Shaping a minibinder to the helical face of a SpoOB-type domain

A helical surface that mixes oily and charged side chains poses two problems at once. A binder must cover the nonpolar groups closely enough to displace water, yet leave any nearby charge either solvated or paired. The alpha-helical domain of a SpoOB-type sensor kinase from Alicyclobacillus presents such a surface, with leucines, valine and phenylalanine set among arginines and glutamines.

Target sequence: MQDKLSWFRGHRHEVLNKLQLIRAYMQMNRLESALEHIDQLSIWLRSLSELQNSQIPDPVIEVFAECSYLQCEFISQINEVTHLFGLDTLICTLIELNNFANQYLHKPLTIKTKKSLDTLQLFFILPMKLQYEYLEWIKEMEIKLSKLMQPLFHVQFE

Starting binder, 92 residues: MSEEEERAEELEELEAEVEEAAEEAEEEDDDDDDDDKEIYKEFIDIMKMLLKKGDRPSILKALLSYYRFFMNDDKEIKKFDKDYKEEEKEKN

The two are predicted to dock like this:
Amino acid sequence: MQDKLSWFRGHRHEVLNKLQLIRAYMQMNRLESALEHIDQLSIWLRSLSELQNSQIPDPVIEVFAECSYLQCEFISQINEVTHLFGLDTLICTLIELNNFANQYLHKPLTIKTKKSLDTLQLFFILPMKLQYEYLEWIKEMEIKLSKLMQPLFHVQFE
Amino acid sequence: MSEEEERAEELEELEAEVEEAAEEAEEEDDDDDDDDKEIYKEFIDIMKMLLKKGDRPSILKALLSYYRFFMNDDKEIKKFDKDYKEEEKEKN
């Protein structure tokens, strides 16, 4: 199902969208907004470079390449991840998180990654205020993911 | 102290690189039929705007580095996930 040309075109489209937004802010003389989005773009692209060096499976990296509101931060070196169960569920959840960050937060989410006992652990770092406003959505996400495999997801609040 | 002079020297070097990238993009402005042309144009426009503002040379350098990734482009689309590693090694 994965067409590398298709995801790469999606990635390029997302980059173009970000660049056009940045240019619009600069043309409106809203420099602070433009710089904020430039910072976000730079962080996102850098996280993709680190993902490519990380031994994380290609389908996961390809999702991050299309999800500009998800930024990876590595807590430990990810040398080899040989068994990821529930890969389709992971991918769908990442897409849902990207859409949530885009539509409701209007800012990127940081996902910290750590290898533990041959499993990849993802820690979603959410603003403190979200634990009250979106608590039920967060709980449903954690329950869904815990049912399909060992805990891959953790939610932390800033 | 010399912080402003250091920034100005860095910006002059980046200006030459941005102008070189702009010339390369115009040479490839043939009948290429996809988003690549627009992406190149938008990168160049933003980098030129950052040059005019002059206060973010490290961001400009990062964008220029990623732009170079796209220009090295069509050799291997499926090597996208490995390109950053090889470019870091070329600084050996």

The binder meets the target mainly through its second and third helices. Each round edits the incumbent, the best design so far, and is judged against it. All structures and binding effects here are computed predictions, not measurements, and may be mistaken.

1. D45I and I46V, both in helix 2, together outperform the starting design in silico. Binder Asp45 forms a salt bridge with target Arg23, whereas Ile45 packs against that arginine, whose stem offers nonpolar surface. Val46 keeps target Leu19 and Ile22 and adds Ile38. The pose shifts, and binder Lys41 no longer sits close to the like charge of Arg23. Better packing and less repulsion may both contribute. Both edits are kept.

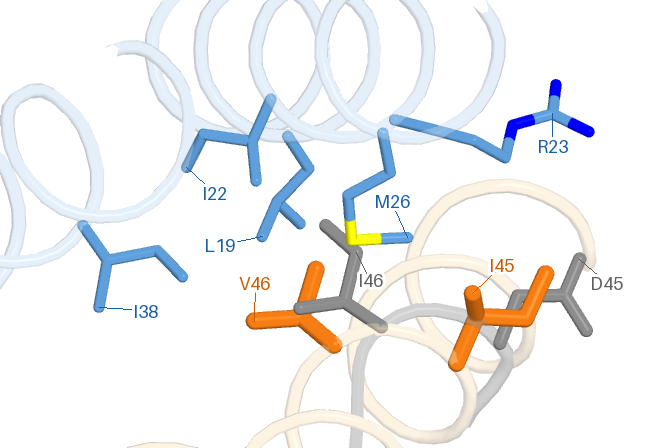
D45I and I46V near target Leu19, Ile22, Arg23 and Ile38, with old side chains gray, new ones orange and target residues blue. Only one of the repeated predictions is pictured each time, with dashes for its possible hydrogen bonds; the text follows the consensus of the predictions, so the two can differ.

2. I39T, in helix 2, is predicted to impair binding severely. Binder Ile39 packs against target Arg12, Val15 and Leu16, which the smaller, more polar threonine only grazes. In this pose, the patch seems to need the reach of isoleucine. The incumbent stays.

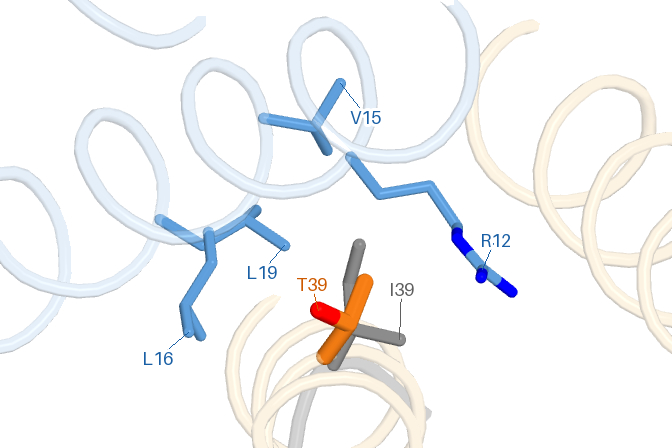
I39T beside target Arg12, Val15, Leu16 and Leu19.

3. Combining I39T with Y66D and D74A in helix 3 underperforms in silico. Thr39 again makes only glancing contacts. Asp66 still meets target Leu45 but lacks the tyrosine's hydrogen bond to target His11, and Ala74 gives up a salt bridge to target Arg12. The pose shifts, and the loss cannot be assigned to one edit. None is kept.

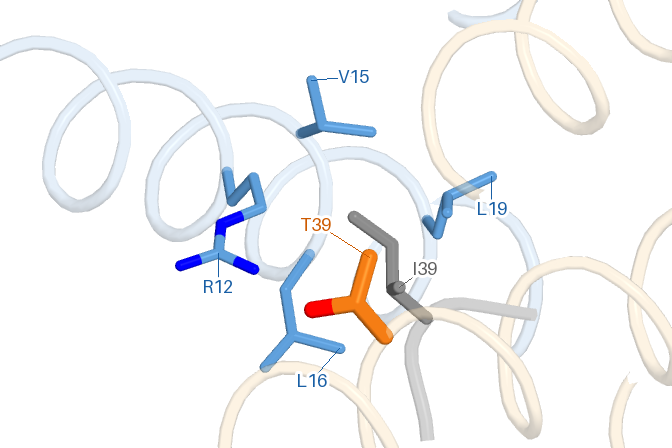
I39T with target Arg12, Val15, Leu16 and Leu19.

4. The helix 3 pair F69M and D74A is predicted to improve binding. Neither residue at binder position 69 holds a steady contact. Ala74 trades the salt bridge with target Arg12 for packing on target Phe8, a natural partner for a methyl group, while binder Asp33 takes up the arginine. That exchange may explain the gain, though neither edit is tested alone. The pair joins the incumbent.

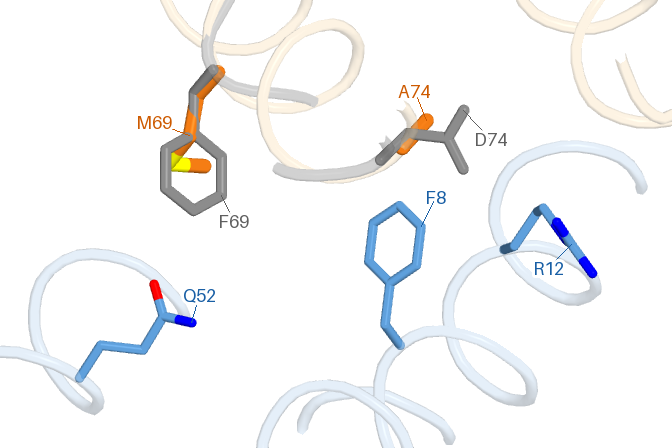
D74A and F69M with target Phe8, Arg12 and Gln52.

5. With L50M in helix 2 and Y66D, the design underperforms in silico. Met50 keeps target Ile38 and adds Met26. Binder Tyr66 packs on target His11 and Leu45 and hydrogen-bonds to the histidine, but Asp66 merely brushes Leu45, Arg46 and Ser49, and the pose moves. A carboxylate may be a poor neighbor for that leucine. Both edits are dropped.

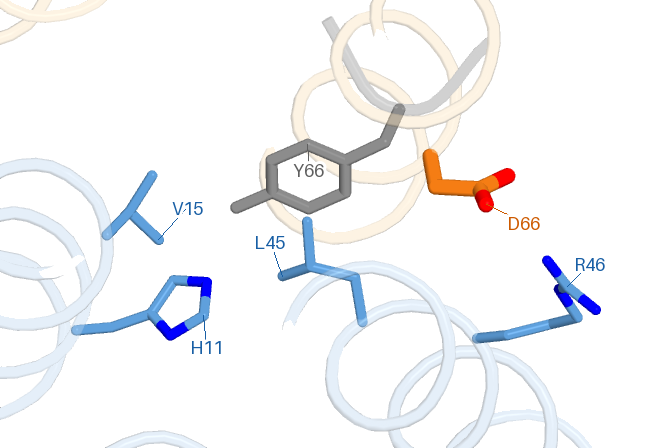
Y66D among target His11, Val15, Leu45 and Arg46.

6. E38H, in helix 2, leaves predicted binding about the same. Histidine packs on target Leu16 as the glutamate does, but makes no hydrogen bond to target Gln20, which suggests that this bond is worth little. The incumbent retains Glu38.

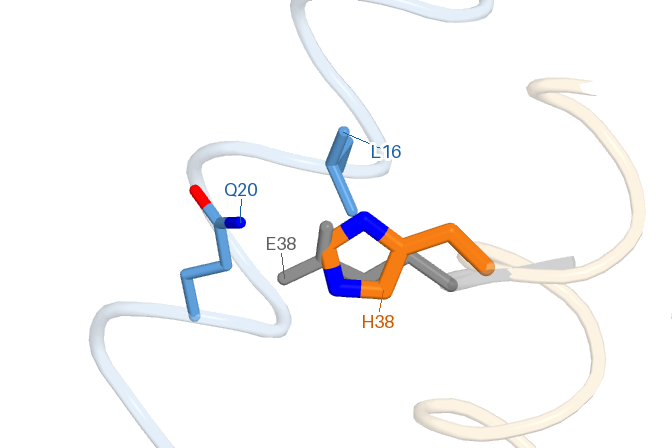
E38H next to target Leu16 and Gln20.

7. F43I and V46I in helix 2, with R56L in the following loop, are predicted to impair binding. Ile43 holds target Leu19 but loses Val15. Ile46 leaves target Ile38 for Leu19, Ile22 and Arg23 as the pose shifts. Leu56 replaces neither the arginine's packing on target Leu35 nor its salt bridge with target Asp39. Any of these changes could be responsible, and all three are discarded.

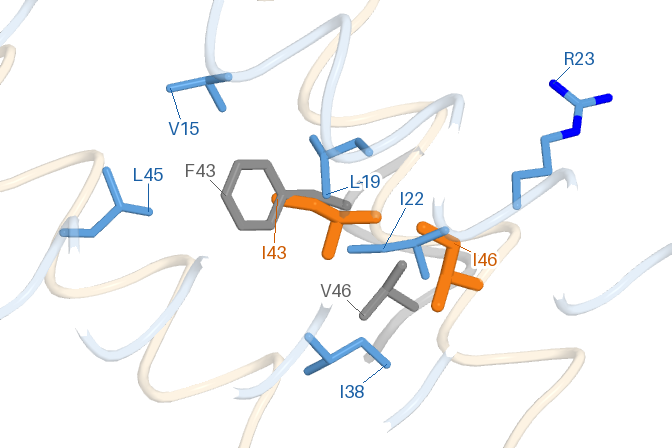
F43I and V46I with target Val15, Leu19, Ile22, Arg23 and Ile38.

8. L50R, together with A62S in helix 3, underperforms badly in silico. Binder Leu50 rests on target Ile38, while Ala62 lies at the fringe of target Ser42 and Arg46. The variant cannot be placed reliably, so its contacts are unknown. Forcing a charge against isoleucine is a plausible cause. The incumbent stands.

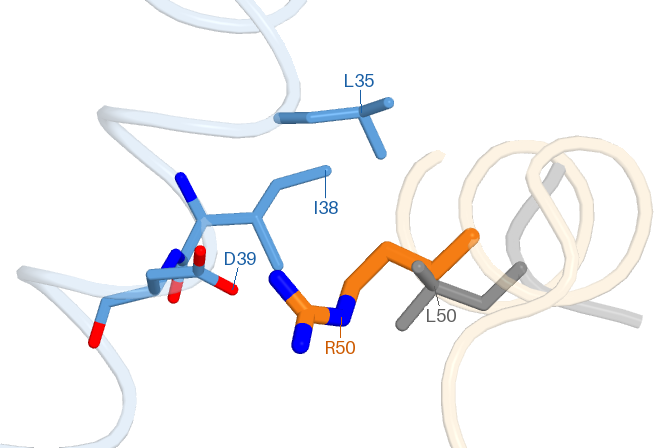
L50R near target Leu35, Ile38 and Asp39, with the variant laid onto the earlier design's pose.

9. K41E in helix 2 and Y66W are predicted to impair binding sharply. Binder Lys41 hardly reaches target Arg23, and Glu41 finds no steady partner despite its complementary charge. Trp66 keeps target Leu45 but loses both the packing and the hydrogen bond at His11. The larger ring may fit poorly, though its effect is not isolated. Neither edit survives.

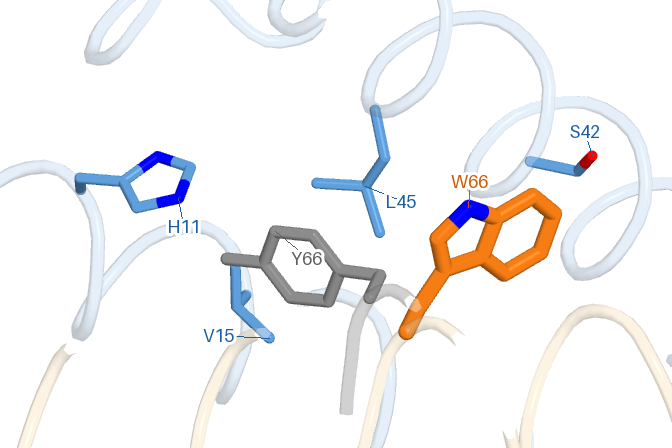
Y66W with target His11, Val15, Ser42 and Leu45.

10. Making E38Y and I39Q together gives a design that underperforms by a wide margin in silico. Both original residues pack on target Leu16, with Glu38 also bonding to target Gln20 and Ile39 touching target Arg12. No dependable pose emerges for the variant. A polar amide and a bulky ring may disrupt the cover over the leucine. Both are set aside.

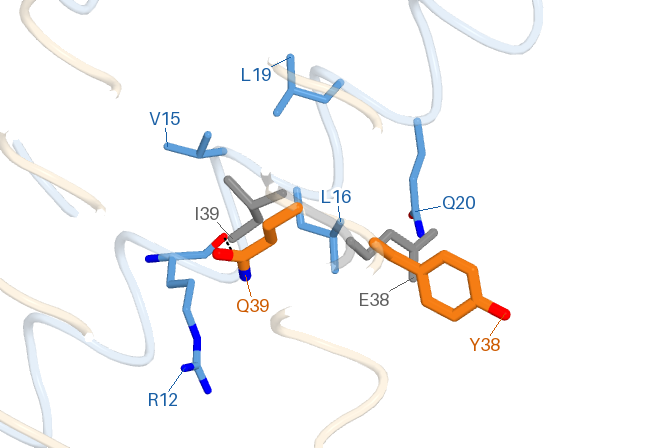
I39Q and E38Y near target Arg12, Val15, Leu16, Leu19 and Gln20.

11. L63I, in helix 3, is predicted to impair binding greatly. Ile63 keeps the leucine's contact with target Ser42 and adds Leu41, but the pose shifts, parting binder Phe43 from target Val15 and binder Val46 from target Ile38. The two side chains are isomers, so shape is the likely issue: branching near the backbone may alter how the helix seats. Leu63 remains.

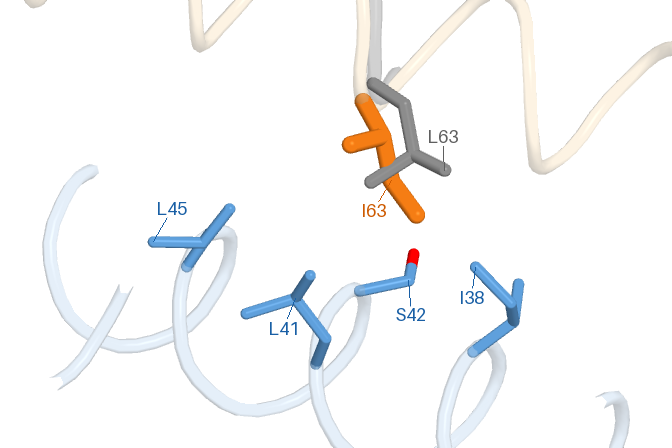
L63I among target Ile38, Leu41, Ser42 and Leu45.

12. D36T, in helix 2, outperforms the incumbent in silico. Binder Asp36 packs against target Arg12 and forms a salt bridge with it; Thr36 makes a hydrogen bond instead. Since binder Asp33 already pairs with this arginine, a neutral partner may ease the crowding of negative charge in this acidic stretch. The edit is carried forward.

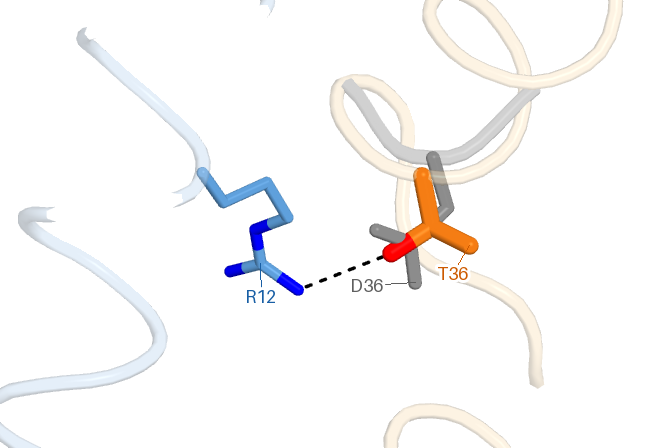
D36T beside target Arg12.

13. M47A in helix 2, G54A in the loop and I59A in helix 3 are together predicted to impair binding. Binder positions 47 and 54 have no steady target contact before or after. Ile59 packs on target Asp39, whereas Ala59 only skims Ile38, Asp39 and Ser42, and binder Ala74 loses target Phe8. Thinner packing could be the cause, as could changes within the binder itself. The incumbent is unchanged.

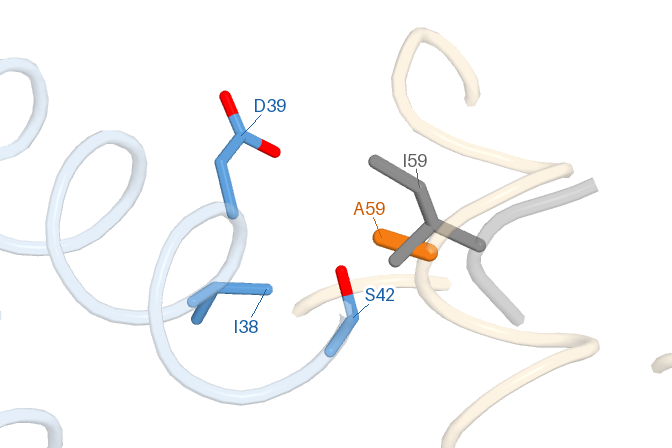
I59A with target Ile38, Asp39 and Ser42.

14. The combination of I39T, I59A and Y66A outperforms the incumbent in silico. The pose shifts: Thr39 leaves target Arg12 and Leu16 for Val15, Ala59 packs on target Ile38, and Ala66 gives up target His11 and barely meets Leu45. Binder Asp35 gains a salt bridge with target Arg12, and binder Glu42 spreads onto target Leu16 and Gln20. Thr39 and Ala59 both appear in earlier losing designs, so context evidently matters. Shrinking three side chains at once may let the helices settle into a fit that suits smaller residues. All three are adopted.

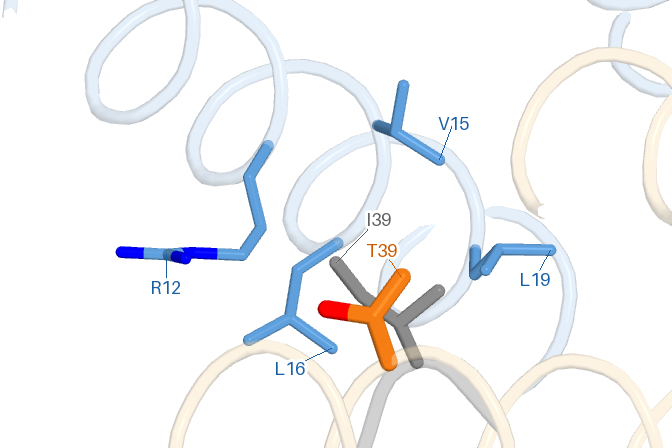
I39T shown with target Arg12, Val15, Leu16 and Leu19.

15. R56W is predicted to impair binding drastically. Binder Arg56 packs on target Leu35 from its loop, and with tryptophan there the complex has no trustworthy pose. Leucine also loses this contact in round 7, so a flexible, charged side chain may suit this edge better than a hydrophobic one. Arg56 is retained.

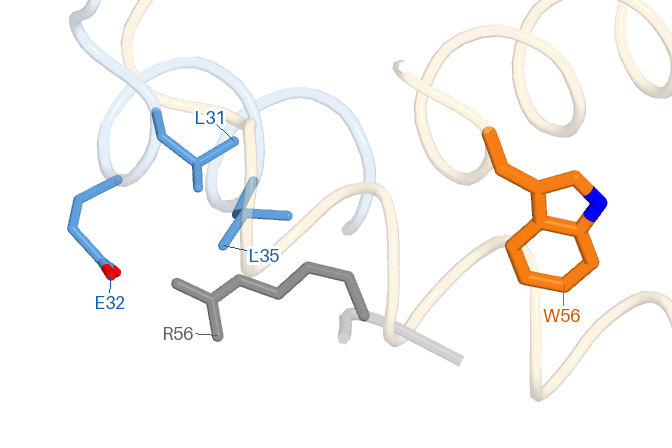
R56W near target Leu31, Glu32 and Leu35, with the variant laid onto the earlier design's pose.

16. E42M in helix 2 and D73P in helix 3 underperform in silico. Met42 still packs on target Leu16 and Leu19 and touches Arg23, but forfeits the salt bridge to that arginine and the contact with Gln20. Pro73 packs on target Phe8, which the aspartate only brushes, yet proline lacks the backbone NH that a helix needs. Either cost could outweigh the new packing. Neither edit is kept.

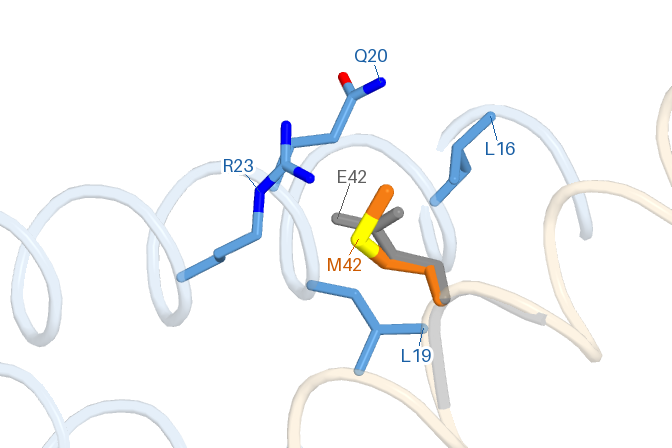
E42M with target Leu16, Leu19, Gln20 and Arg23.

17. L63W underperforms heavily in silico. Binder Leu63 packs on target Ile38, but Trp63 lands elsewhere, against target Leu19, Gln20, Ile22, Arg23 and Met26, with a hydrogen bond to the Leu19 backbone. The pose shifts, and binder Asp35, Thr39 and Glu42 lose contacts. The indole probably cannot fit the leucine's space, so its new contacts come at the expense of the existing arrangement. The incumbent holds.

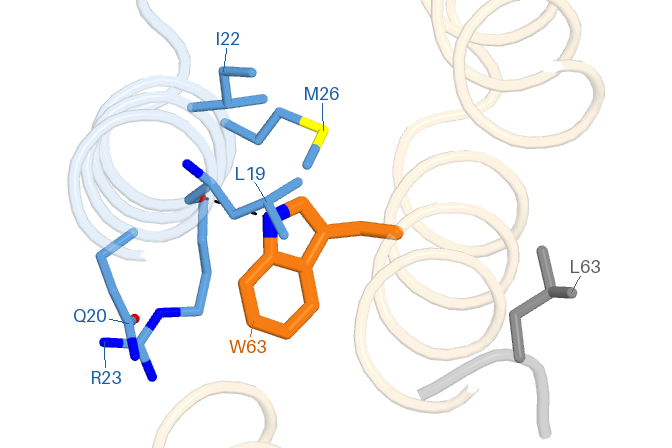
L63W with target Leu19, Gln20, Ile22, Arg23 and Met26, the old binder laid onto the new pose.

18. Y84M, far along helix 3, makes no appreciable difference in silico. Tyrosine and methionine both pack on target Met1, and this peripheral contact seems indifferent to the ring. Tyr84 stays.

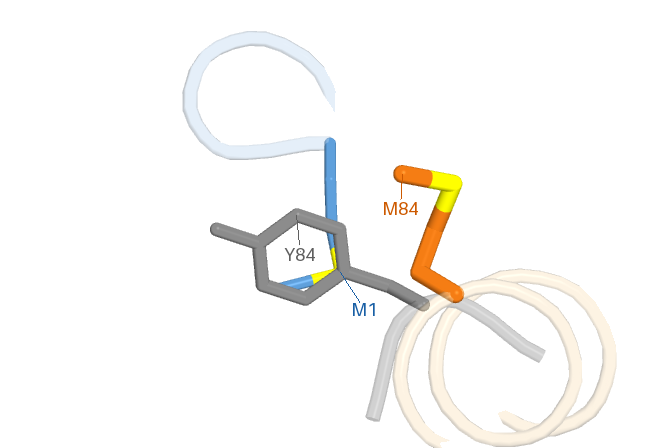
Y84M beside target Met1.

The best design is the one from round 14, carrying D36T, I39T, D45I, I46V, I59A, Y66A, F69M and D74A. It far outperforms the start in silico, and its interface is predicted with confidence.

Final sequence: MSEEEERAEELEELEAEVEEAAEEAEEEDDDDDDDTKETYKEFIIVMKMLLKKGDRPSALKALLSAYRMFMNDAKEIKKFDKDYKEEEKEKN

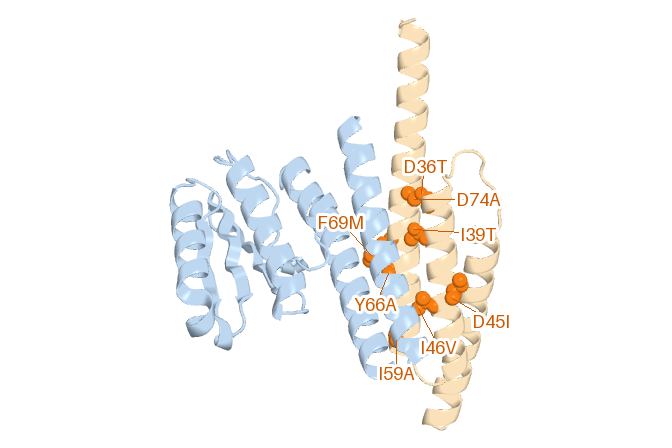
The whole final complex, with the target pale blue, the binder pale orange and side chains that differ from the start as orange spheres.

The predictions favor a nonpolar center flanked by polar partners for the target's arginines. In helix 2, binder Thr39, Phe43 and Val46 cover target Val15 and Leu19, while Met49 and Leu50 cover target Met26. Target Arg12 is served by the carboxylates of binder Asp33 and Asp35 and a neutral hydrogen bond from Thr36. Target Arg23 takes a salt bridge from binder Glu42 and nonpolar packing from Ile45.

Beyond helix 2, the favored arrangement has binder Arg56 on target Leu35, Ala59 and Leu63 on target Ile38, and Met69 on target Leu45 and Arg46. Binder Phe70, Ala74 and Ile77 surround target Phe8. Small side chains at binder positions 39, 59 and 66 are favored as a set, while positions 38 and 84 each tolerate the single substitution tried.

The predictions argue most directly against isoleucine or tryptophan at binder position 63, tryptophan at 56, and threonine at 39 without the accompanying edits. With less certainty, because other edits come with them, they disfavor arginine at 50, glutamine at 39, aspartate or tryptophan at 66, methionine at 42 and proline at 73. In these models, side chains that let both helices seat together serve this target better than added bulk.